Nanobody variants against an Actinomycetes HTH domain-containing protein

The target, an HTH domain-containing protein from Actinomycetes, or one domain of it: MARPKLLTSSQLADELGISRRSVARYVQAGILVPELYTPGGQGRFDLADSKEQLRAHSRKQRED

The starting nanobody (VHH): QVQLVESGGGVVQPGRSLRLSCAASGFTGPALGEGWYRQAPGKQRELVAYILIISGYKRYADSVKGRFTISRDNSKNTMYLQMNSLKPEDTAVYYCARHERPGGAQFYWGQGTQVTVSS

Computed backbone of the complex, before any changes:
């Protein structure tokens, strides 16, 4: 049985140990981007890529 | 009026190249992210290539790595997708997307341009 590949905003929040509002804020701030959009317009996220996006943001912050 | 206009789509044979353009107009703030998604019939709209502007992070879908390149011409406020070594699986409507600070966490979408790869 294959595991779900992509996460909802709520599932991503749980996996990252942050609030759903924080995920929304990260998308709004250009820190995260969804891998996929459903027909209803809901974003879906890849966990590994989302972690890398956050790491890239943290690296940029430290270099400033 | 904000507007994103895609161009450069068409019908090509496998192995050929296309270059898509996305011209942006009417936006008053800087982009926070911009890139390309695509949607094939019966499938969901999936990320092809995207740049997160603040971090500089570039994301390419695994299926296009090494074949597609996203770029930007700041003087023309235009984003490009260079698509090389096209495959039938790349057939889709391609949408440019832009995320901008004012107005919340919404993506702006273009109208889409059709890319068809068939022999």
């Amino acid at each position: 049985m294959a595991r779900p590949k992509l996460l909802t905003s709520s599932q991503l929040a749980d996996e990252l140990g942050i609030s759903r509002r924080s995920v929304a804020r990260y998308v709004q701030a250009g820190i995260l981007v969804p891998e996929l959009y459903t027909p209803g317009g809901q974003g879906r996220f890849d966990l590994a890529d989302s972690k890398e996006q956050l790491r890239a943001h943290s690296r940029k912050q430290r270099e400033d | 009026q904000v507007q994103l206009v895609e161009s450069g789509g068409g019908v090509v044979q496998p192995g050929r190249s296309l270059r898509l353009s996305c011209a942006a107009s009417g936006f008053t703030g800087p982009a926070l992210g911009e890139g390309w998604y695509r949607q094939a019939p019966g499938k969901q709209r999936e990320l092809v290539a995207y740049i997160l502007i603040i971090s500089g992070y570039k994301r390419y879908a695994d299926s296009v790595k090494g074949r597609f390149t996203i770029s930007r011409d700041n003087s023309k406020n235009t984003m490009y997708l260079q698509m090389n070594s096209l495959k039938p699986e790349d057939t889709a409507v391609y949408y440019c997307a832009r995320h901008e600070r004012p107005g919340g966490a919404q993506f702006y979408w273009g109208q889409g341009t059709q890319v068809t790869v068939s022999s």

The site spans target residues Val27 to Pro39, which run from a helix through a loop and a short strand, and the helix bearing Asp49, Glu52, Gln53, Ala56 and His57. Binder framework residues Arg45 and Leu47 pair backbone to backbone with that strand, while the CDRs cover the loop and helices. Numbering is sequential along each chain and follows no antibody scheme. All structures and outcomes here are computed, and none is measured.

Trial 1 applies p.Ala105Gly + p.Phe107Gln to CDR3 of the starting design, where Ala105 rests against target Gln28 and Phe107 against target Val33 and Tyr37. In this variant, predicted recognition of the target is better, and it becomes the running best. Gly105 only grazes Gln28, while Gln107 hydrogen-bonds to target Tyr37. A polar partner may suit that tyrosine, although the two substitutions are not tested separately.

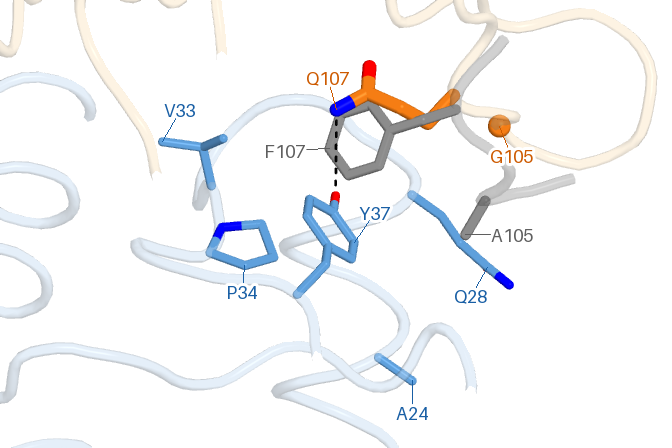
The p.Ala105Gly + p.Phe107Gln substitutions near target Gln28, Val33 and Tyr37, with old side chains gray, new ones orange and target residues blue. Throughout, dashed lines are the polar contacts of just the one model drawn; a bond that most other predictions lack is treated as absent in the text.

Trial 2 is p.Tyr50Asp + p.Arg59His, in CDR2. Tyr50 lies against target Val33, and Arg59 forms salt bridges with target Glu35 and Asp49. The computed outcome is a large loss of binding. The nanobody adopts a different pose, with both new residues on target Tyr37. Removing a positive charge and adding a negative one near two target carboxylates probably disfavors the original arrangement.

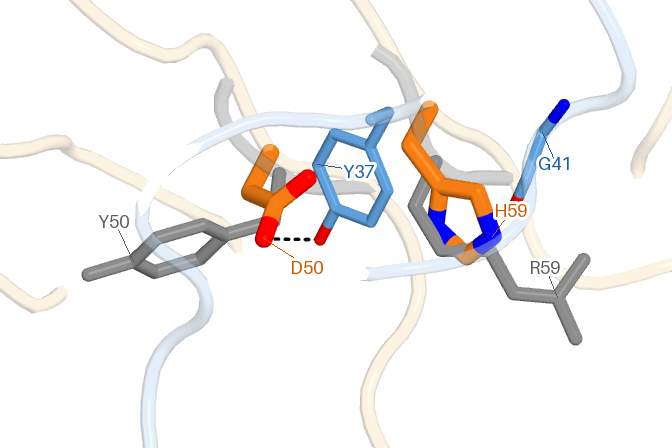
The p.Tyr50Asp + p.Arg59His substitutions near target Tyr37 and Gly41, with the old binder laid onto the new pose.

Trial 3, p.Tyr50Val + p.Arg59Lys, changes the same partners of target Val33, Glu35 and Asp49. Predicted affinity falls relative to the running best. Val50 still meets Val33 and Lys59 keeps both salt bridges, but binder Gln44 leaves target Pro39. The contacts explain little, though valine may cover Val33 less fully than a ring does.

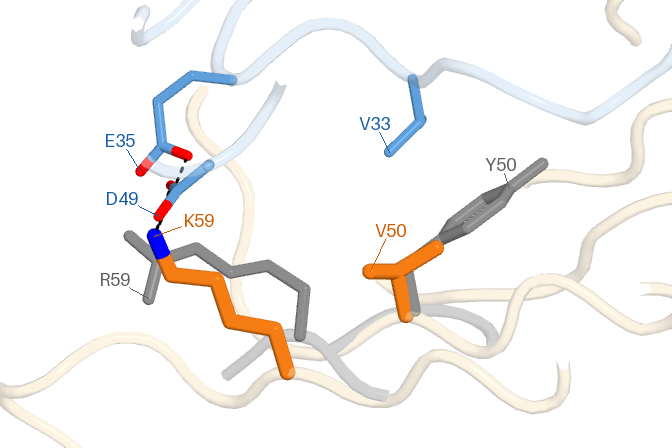
The p.Tyr50Val + p.Arg59Lys substitutions beside target Val33, Glu35 and Asp49.

Trial 4 makes p.Ile54Val + p.Ser55Glu + p.Tyr57Lys in CDR2. Ile54 brushes target Ala29, His57 and Lys60, Ser55 meets target Ala56 and His57, and Tyr57 lies along target Glu52, Gln53 and Ala56. The variant is predicted to be strongly affinity-lowering. No reliable bound arrangement emerges, perhaps because two flexible, charged side chains fit the helix around Ala56 poorly.

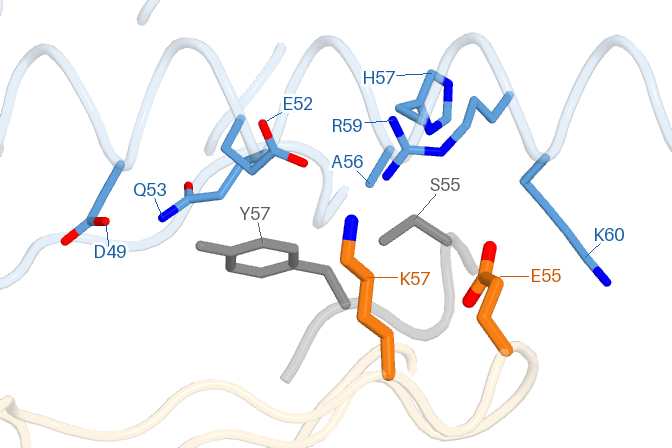
The p.Ser55Glu + p.Tyr57Lys substitutions laid onto the earlier pose, near target Glu52, Gln53, Ala56 and His57.

Trial 5 is p.Leu32Trp + p.Gly104Phe. Binder Leu32, in CDR1, touches target Ala29, and Gly104, in CDR3, just reaches target Gln28. The mutant is expected to bind far less avidly than the running best. It cannot be placed on the target with confidence. There may be too little room for large rings at this helix end.

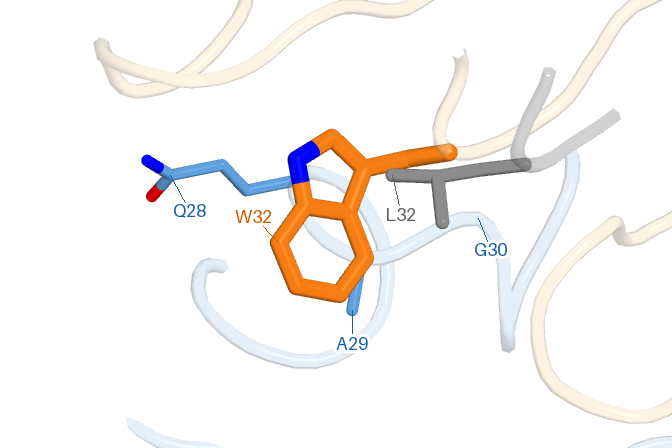
The p.Leu32Trp substitution beside target Gln28, Ala29 and Gly30.

Trial 6 is p.Arg59Lys + p.Pro102Thr. Arg59 bridges target Glu35 and Asp49, while Pro102, in CDR3, has no lasting contact. Modelled recognition of the target improves, and both substitutions are carried forward. Lys59 pairs with Asp49 alone, and Thr102 also lacks a steady partner. These contacts do not explain the gain, which might come from a change in CDR3 conformation.

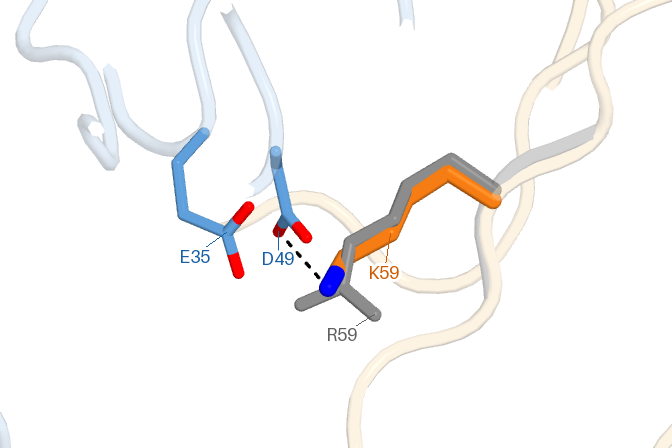
The p.Arg59Lys substitution beside target Glu35 and Asp49.

Trial 7, p.Ser55Tyr + p.Gln107Met, replaces the serine against target Ala56 and His57 and the glutamine bonded to target Tyr37. The predicted outcome is a large loss of binding. Tyr55 hydrogen-bonds to the target backbone at Ile31 and Gln53, but binder Tyr57 loses Ala56, and Met107 hardly reaches target Tyr37. The new bonds apparently fail to repay the disturbed packing and the missing glutamine bond.

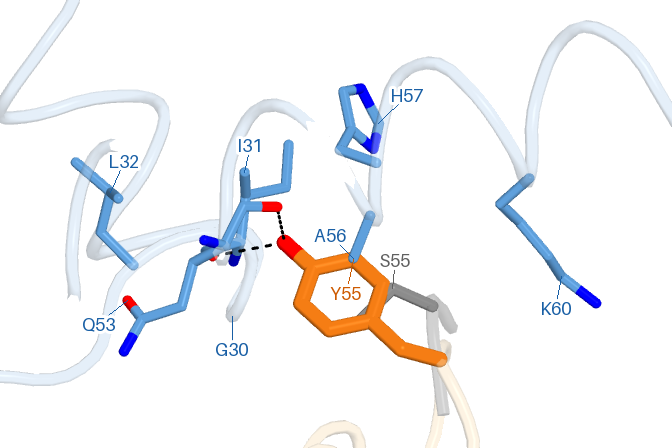
The p.Ser55Tyr substitution among target Ile31, Gln53, Ala56 and His57.

Trial 8 is p.Ser55Leu + p.His99Asn. Ser55 sits on target Ala56 and His57, and His99, in CDR3, hydrogen-bonds to the target backbone at Val27 and Gln28. Computed affinity falls steeply against the running best. Leu55 meets target Lys60 instead, Asn99 keeps only the Val27 bond, and binder Tyr57 leaves target Glu52. The cost probably comes from loosening the hold on both helices.

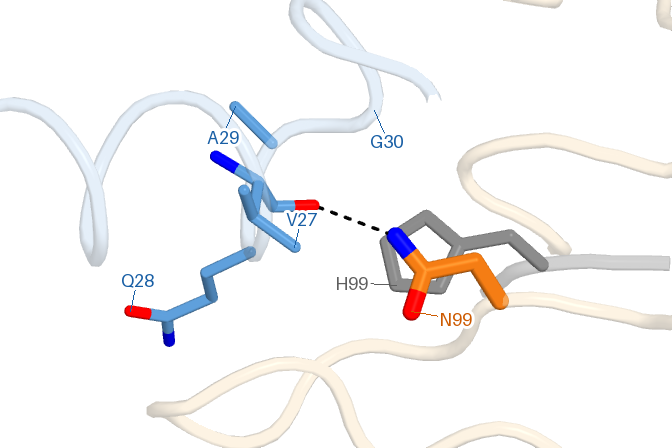
The p.His99Asn substitution beside target Val27 through Gly30.

Trial 9, p.Lys59Arg + p.Gln107Tyr, alters the residues paired with target Asp49 and Tyr37, respectively. The variant is modelled as affinity-lowering. Arg59 regains target Glu35, and binder Tyr57 adds a hydrogen bond to Asp49. However, Tyr107 makes only glancing contacts, and binder His99 loses its bond to target Val27. The CDR3 losses seem to outweigh the added CDR2 contacts.

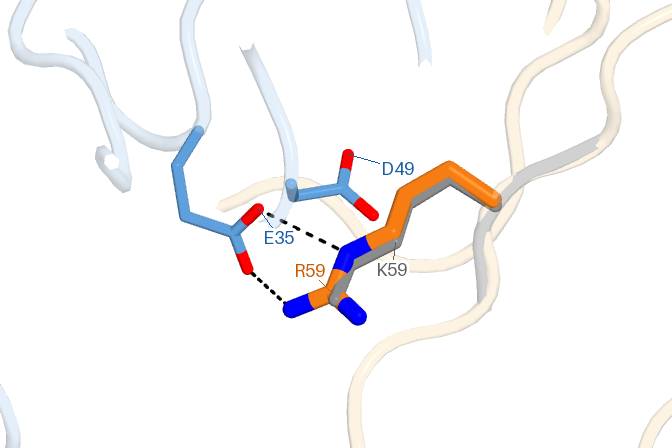
The p.Lys59Arg substitution beside target Glu35 and Asp49.

Trial 10 is p.Leu32Ser + p.Lys59Asn, replacing the leucine on target Ala29 and the lysine paired with target Asp49. This mutant is predicted to bind much less avidly than the running best. Ser32 stays on Ala29 and bonds to the backbone of target Gln28, while Asn59 touches target Val33 and bonds to Gln53. Neutral hydrogen bonds may be a poor exchange for a salt bridge and leucine's nonpolar surface.

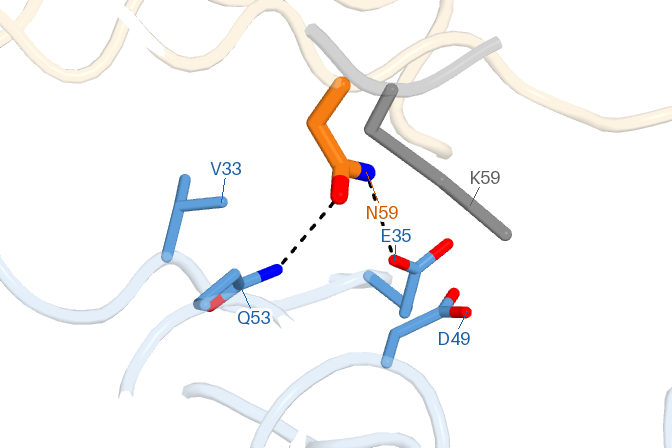
The p.Lys59Asn substitution among target Val33, Glu35, Asp49 and Gln53.

Trial 11 combines p.Leu52Ile + p.His99Val + p.Gly105Pro. Leu52, in CDR2, nestles against target Leu32, Val33 and Gln53. His99 bonds to target Val27 and Gln28, which Gly105 skims. Predicted recognition is far poorer. Ile52 trades target Leu32 for Ile31, Val99 touches target Gly30, and Pro105 remains peripheral. Valine's side chain cannot replace the histidine's hydrogen bonds, a likely cost, and proline may also constrain CDR3.

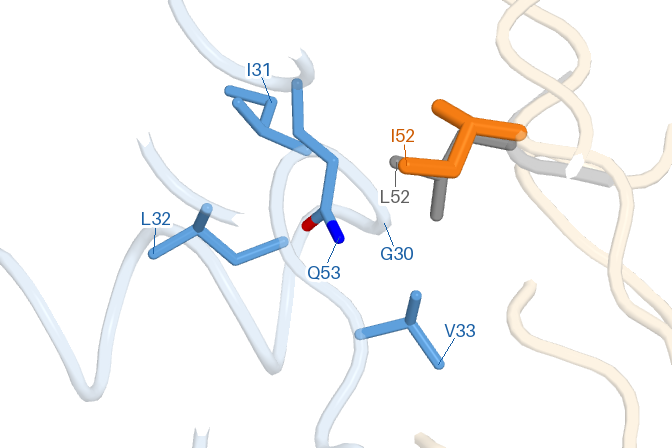
The p.Leu52Ile substitution beside target Ile31, Leu32, Val33 and Gln53.

Trial 12 is p.Tyr57Phe + p.Lys59Tyr + p.Gln107Leu. Tyr57 covers target Glu52, Gln53 and Ala56, Lys59 pairs with target Asp49, and Gln107 bonds to target Tyr37. The modelled outcome is a large loss of binding. No dependable pose results. A hydroxyl, a charge and an amide disappear from their positions together, which plausibly removes too much polar complementarity.

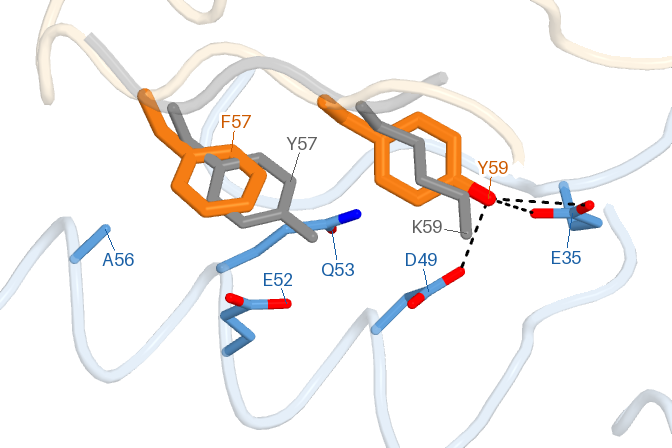
The p.Tyr57Phe + p.Lys59Tyr substitutions near target Glu35, Asp49, Glu52 and Gln53.

Trial 13 is p.Leu52Gln + p.Ile54Leu. Leu52 contacts target Leu32, Val33 and Gln53, while Ile54 lightly touches target Ala29, His57 and Lys60. Predicted affinity drops sharply relative to the running best. Gln52 bonds to the target backbone at Ile31 and Gln53 but leaves Leu32 and Val33, and Leu54 only grazes Lys60. Binder Ser55 and His99 also lose target His57 and Gln28, respectively. The Val33 patch probably needs a nonpolar partner.

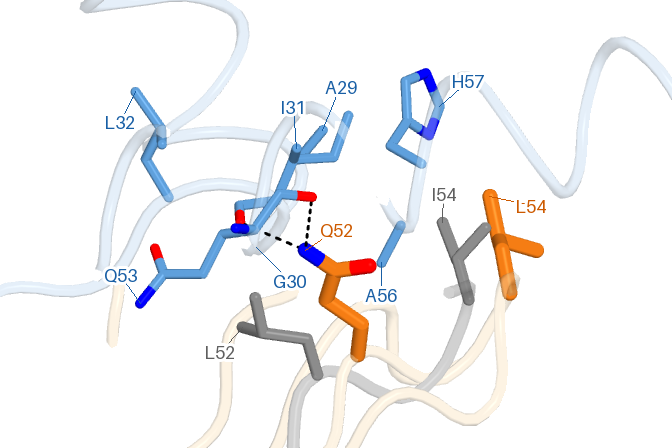
The p.Leu52Gln + p.Ile54Leu substitutions near target Ile31, Leu32, Gln53 and His57.

Trial 14, p.Pro30Ile + p.Ala31Leu, changes two CDR1 residues with no persistent target contact. The variant is predicted to be affinity-preserving, and the running best stays as it is. Neither new side chain engages the target, which may explain the tolerance. Binder Gln107 loses target Tyr37 without evident cost, so that contact appears dispensable here.

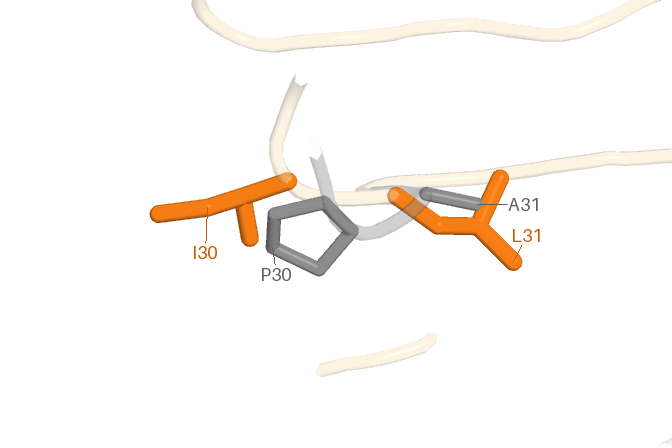
The p.Pro30Ile + p.Ala31Leu substitutions, with no target residue close enough to be drawn.

Trial 15 is p.Ser55Tyr + p.Tyr57Ile + p.Lys59Gly, at three residues that line the target helix from Asp49 to His57. The mutant is expected to bind far less avidly than the running best. Its position on the target is unresolved. Glycine cannot form a salt bridge, and moving the ring from position 57 to 55 probably spoils the fit along the helix.

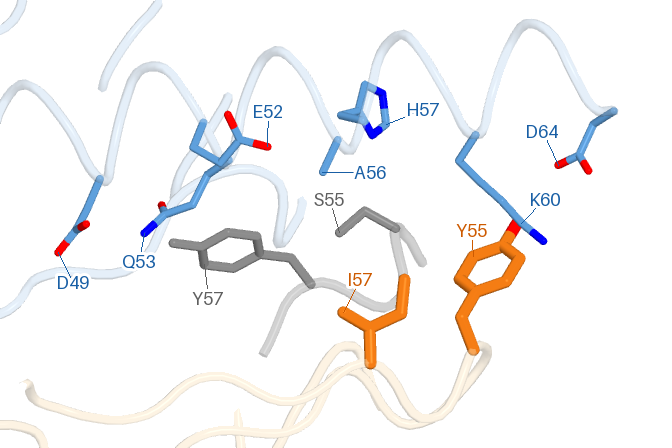
The p.Ser55Tyr + p.Tyr57Ile substitutions laid onto the earlier pose, near target Glu52, Gln53, Ala56 and His57.

Trial 16, p.Leu52Ile + p.Lys59Arg, replaces the leucine on target Leu32, Val33 and Gln53 and the lysine on target Asp49. Computed recognition of the target is poorer. Arg59 bridges both Glu35 and Asp49, but Ile52 again shifts from target Leu32 to Ile31, and binder Gln107 no longer lies against target Tyr37. Isoleucine's branching may suit this patch less well, though its effect is not isolated.

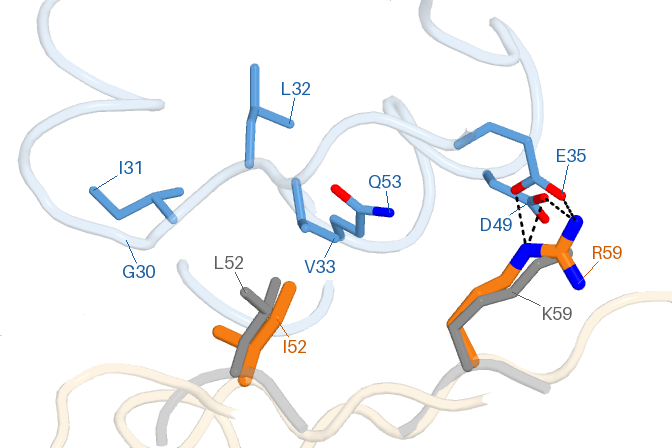
The p.Leu52Ile + p.Lys59Arg substitutions near target Ile31, Val33, Glu35 and Asp49.

Trial 17 is p.Tyr50Trp + p.Tyr57Ile + p.His99Ala. The old residues contact, in order, target Val33, the helix around Gln53, and the backbone of Val27 and Gln28. The predicted outcome is a large loss of binding. The complex has no trustworthy geometry. Likely contributors are crowding at position 50, the missing ring at 57 and the lost hydrogen-bonding group at 99.

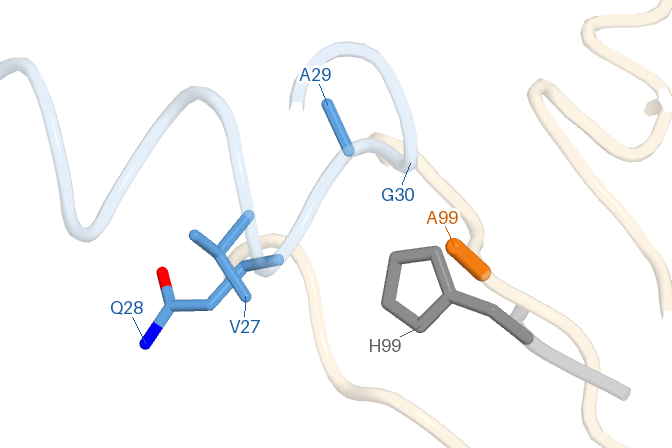
The p.His99Ala substitution beside target Val27 through Gly30.

Trial 18, p.Leu52Asn + p.Gln107Phe, changes the leucine on the target's Val33 patch and the glutamine bonded to target Tyr37. Modelled affinity falls far below that of the running best. No convincing pose is found. The starting design docks with Phe107, so suspicion falls more on the short, polar Asn52, in keeping with the glutamine in trial 13.

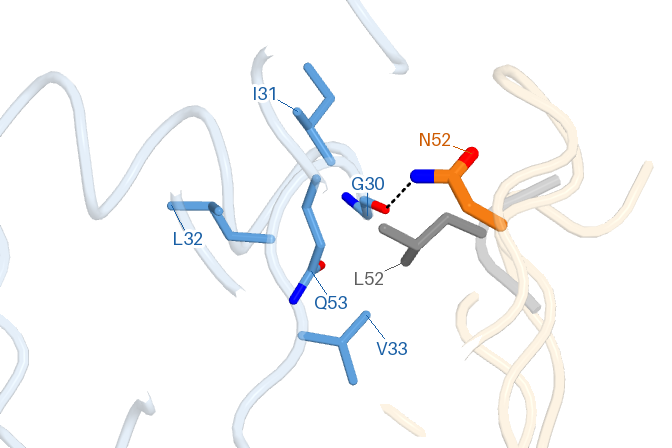
The p.Leu52Asn substitution beside target Ile31, Leu32, Val33 and Gln53.

Trial 19 is p.Ala31Leu + p.Ile54Tyr + p.Lys59Arg. Ala31 has no steady partner, Ile54 skims target Ala29, His57 and Lys60, and Lys59 pairs with target Asp49. The variant is predicted to be affinity-enhancing and becomes the running best. Tyr54 lies against target His57, Lys60 and Gln61 and hydrogen-bonds to Asp64, while binder Ser55 gives up His57. Arg59 recovers target Glu35, and Leu31 stays unengaged. Tyrosine's longer reach is the likeliest cause, since Leu31 and Arg59 also occur in trials that bring no gain, but no variant isolates it.

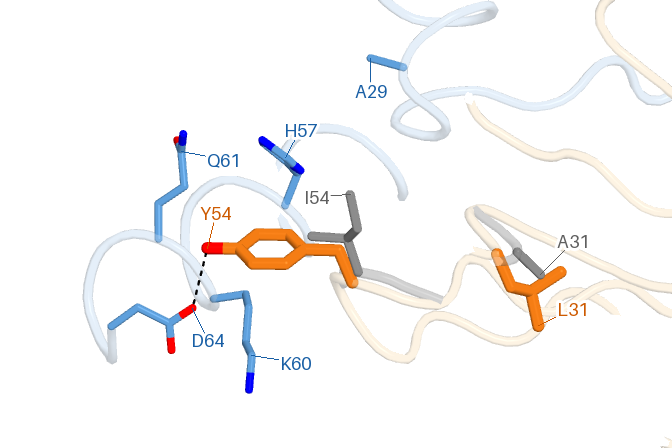
The p.Ala31Leu + p.Ile54Tyr substitutions, with target Ala29, His57, Lys60, Gln61 and Asp64.

The trial 19 variant is the best of the series, with predicted binding far better than the start's and a confidently modelled interface. It carries p.Ala31Leu + p.Ile54Tyr + p.Pro102Thr + p.Ala105Gly + p.Phe107Gln, with position 59 back at arginine.

Its sequence: QVQLVESGGGVVQPGRSLRLSCAASGFTGPLLGEGWYRQAPGKQRELVAYILIYSGYKRYADSVKGRFTISRDNSKNTMYLQMNSLKPEDTAVYYCARHERTGGGQQYWGQGTQVTVSS

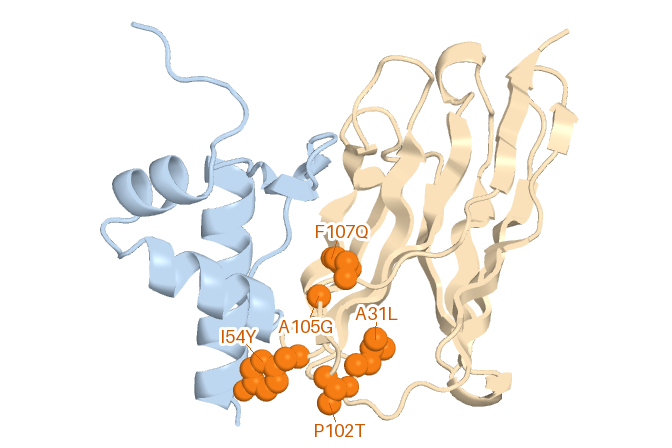
The whole final complex, with the target pale blue, the binder pale orange and side chains that differ from the start as orange spheres.

The predictions favor a binder whose CDR2 covers the target's Val33 patch and follows the neighboring helix. That means Tyr50 and a nonpolar Leu52 on the patch, Tyr54 reaching toward target Asp64, a small Ser55 over target Ala56, and Tyr57 along target Glu52 and Gln53. Binder position 59 does best with a positive charge facing target Asp49, with no clear choice between lysine and arginine. In CDR3, His99 supplies hydrogen bonds to the target backbone at Val27 and Gln28, and glutamine is the preferred residue at 107, beside target Tyr37. Binder framework residues Tyr37, Gln44, Arg45, Leu47 and Trp109 hold the target strand and its flanks, though no trial varies them.

Binder positions 30, 31 and 102 appear tolerant of change. The predictions disfavor variants with polar or beta-branched residues at 52, larger side chains at 55, no positive charge at 59, or replacements for binder Leu32, Tyr50, Tyr57 or His99. Each preference is inferred from combined substitutions. Across the series, added hydrogen bonds do not rescue predicted binding when the packing on Val33 or the salt bridge to Asp49 of the target is given up.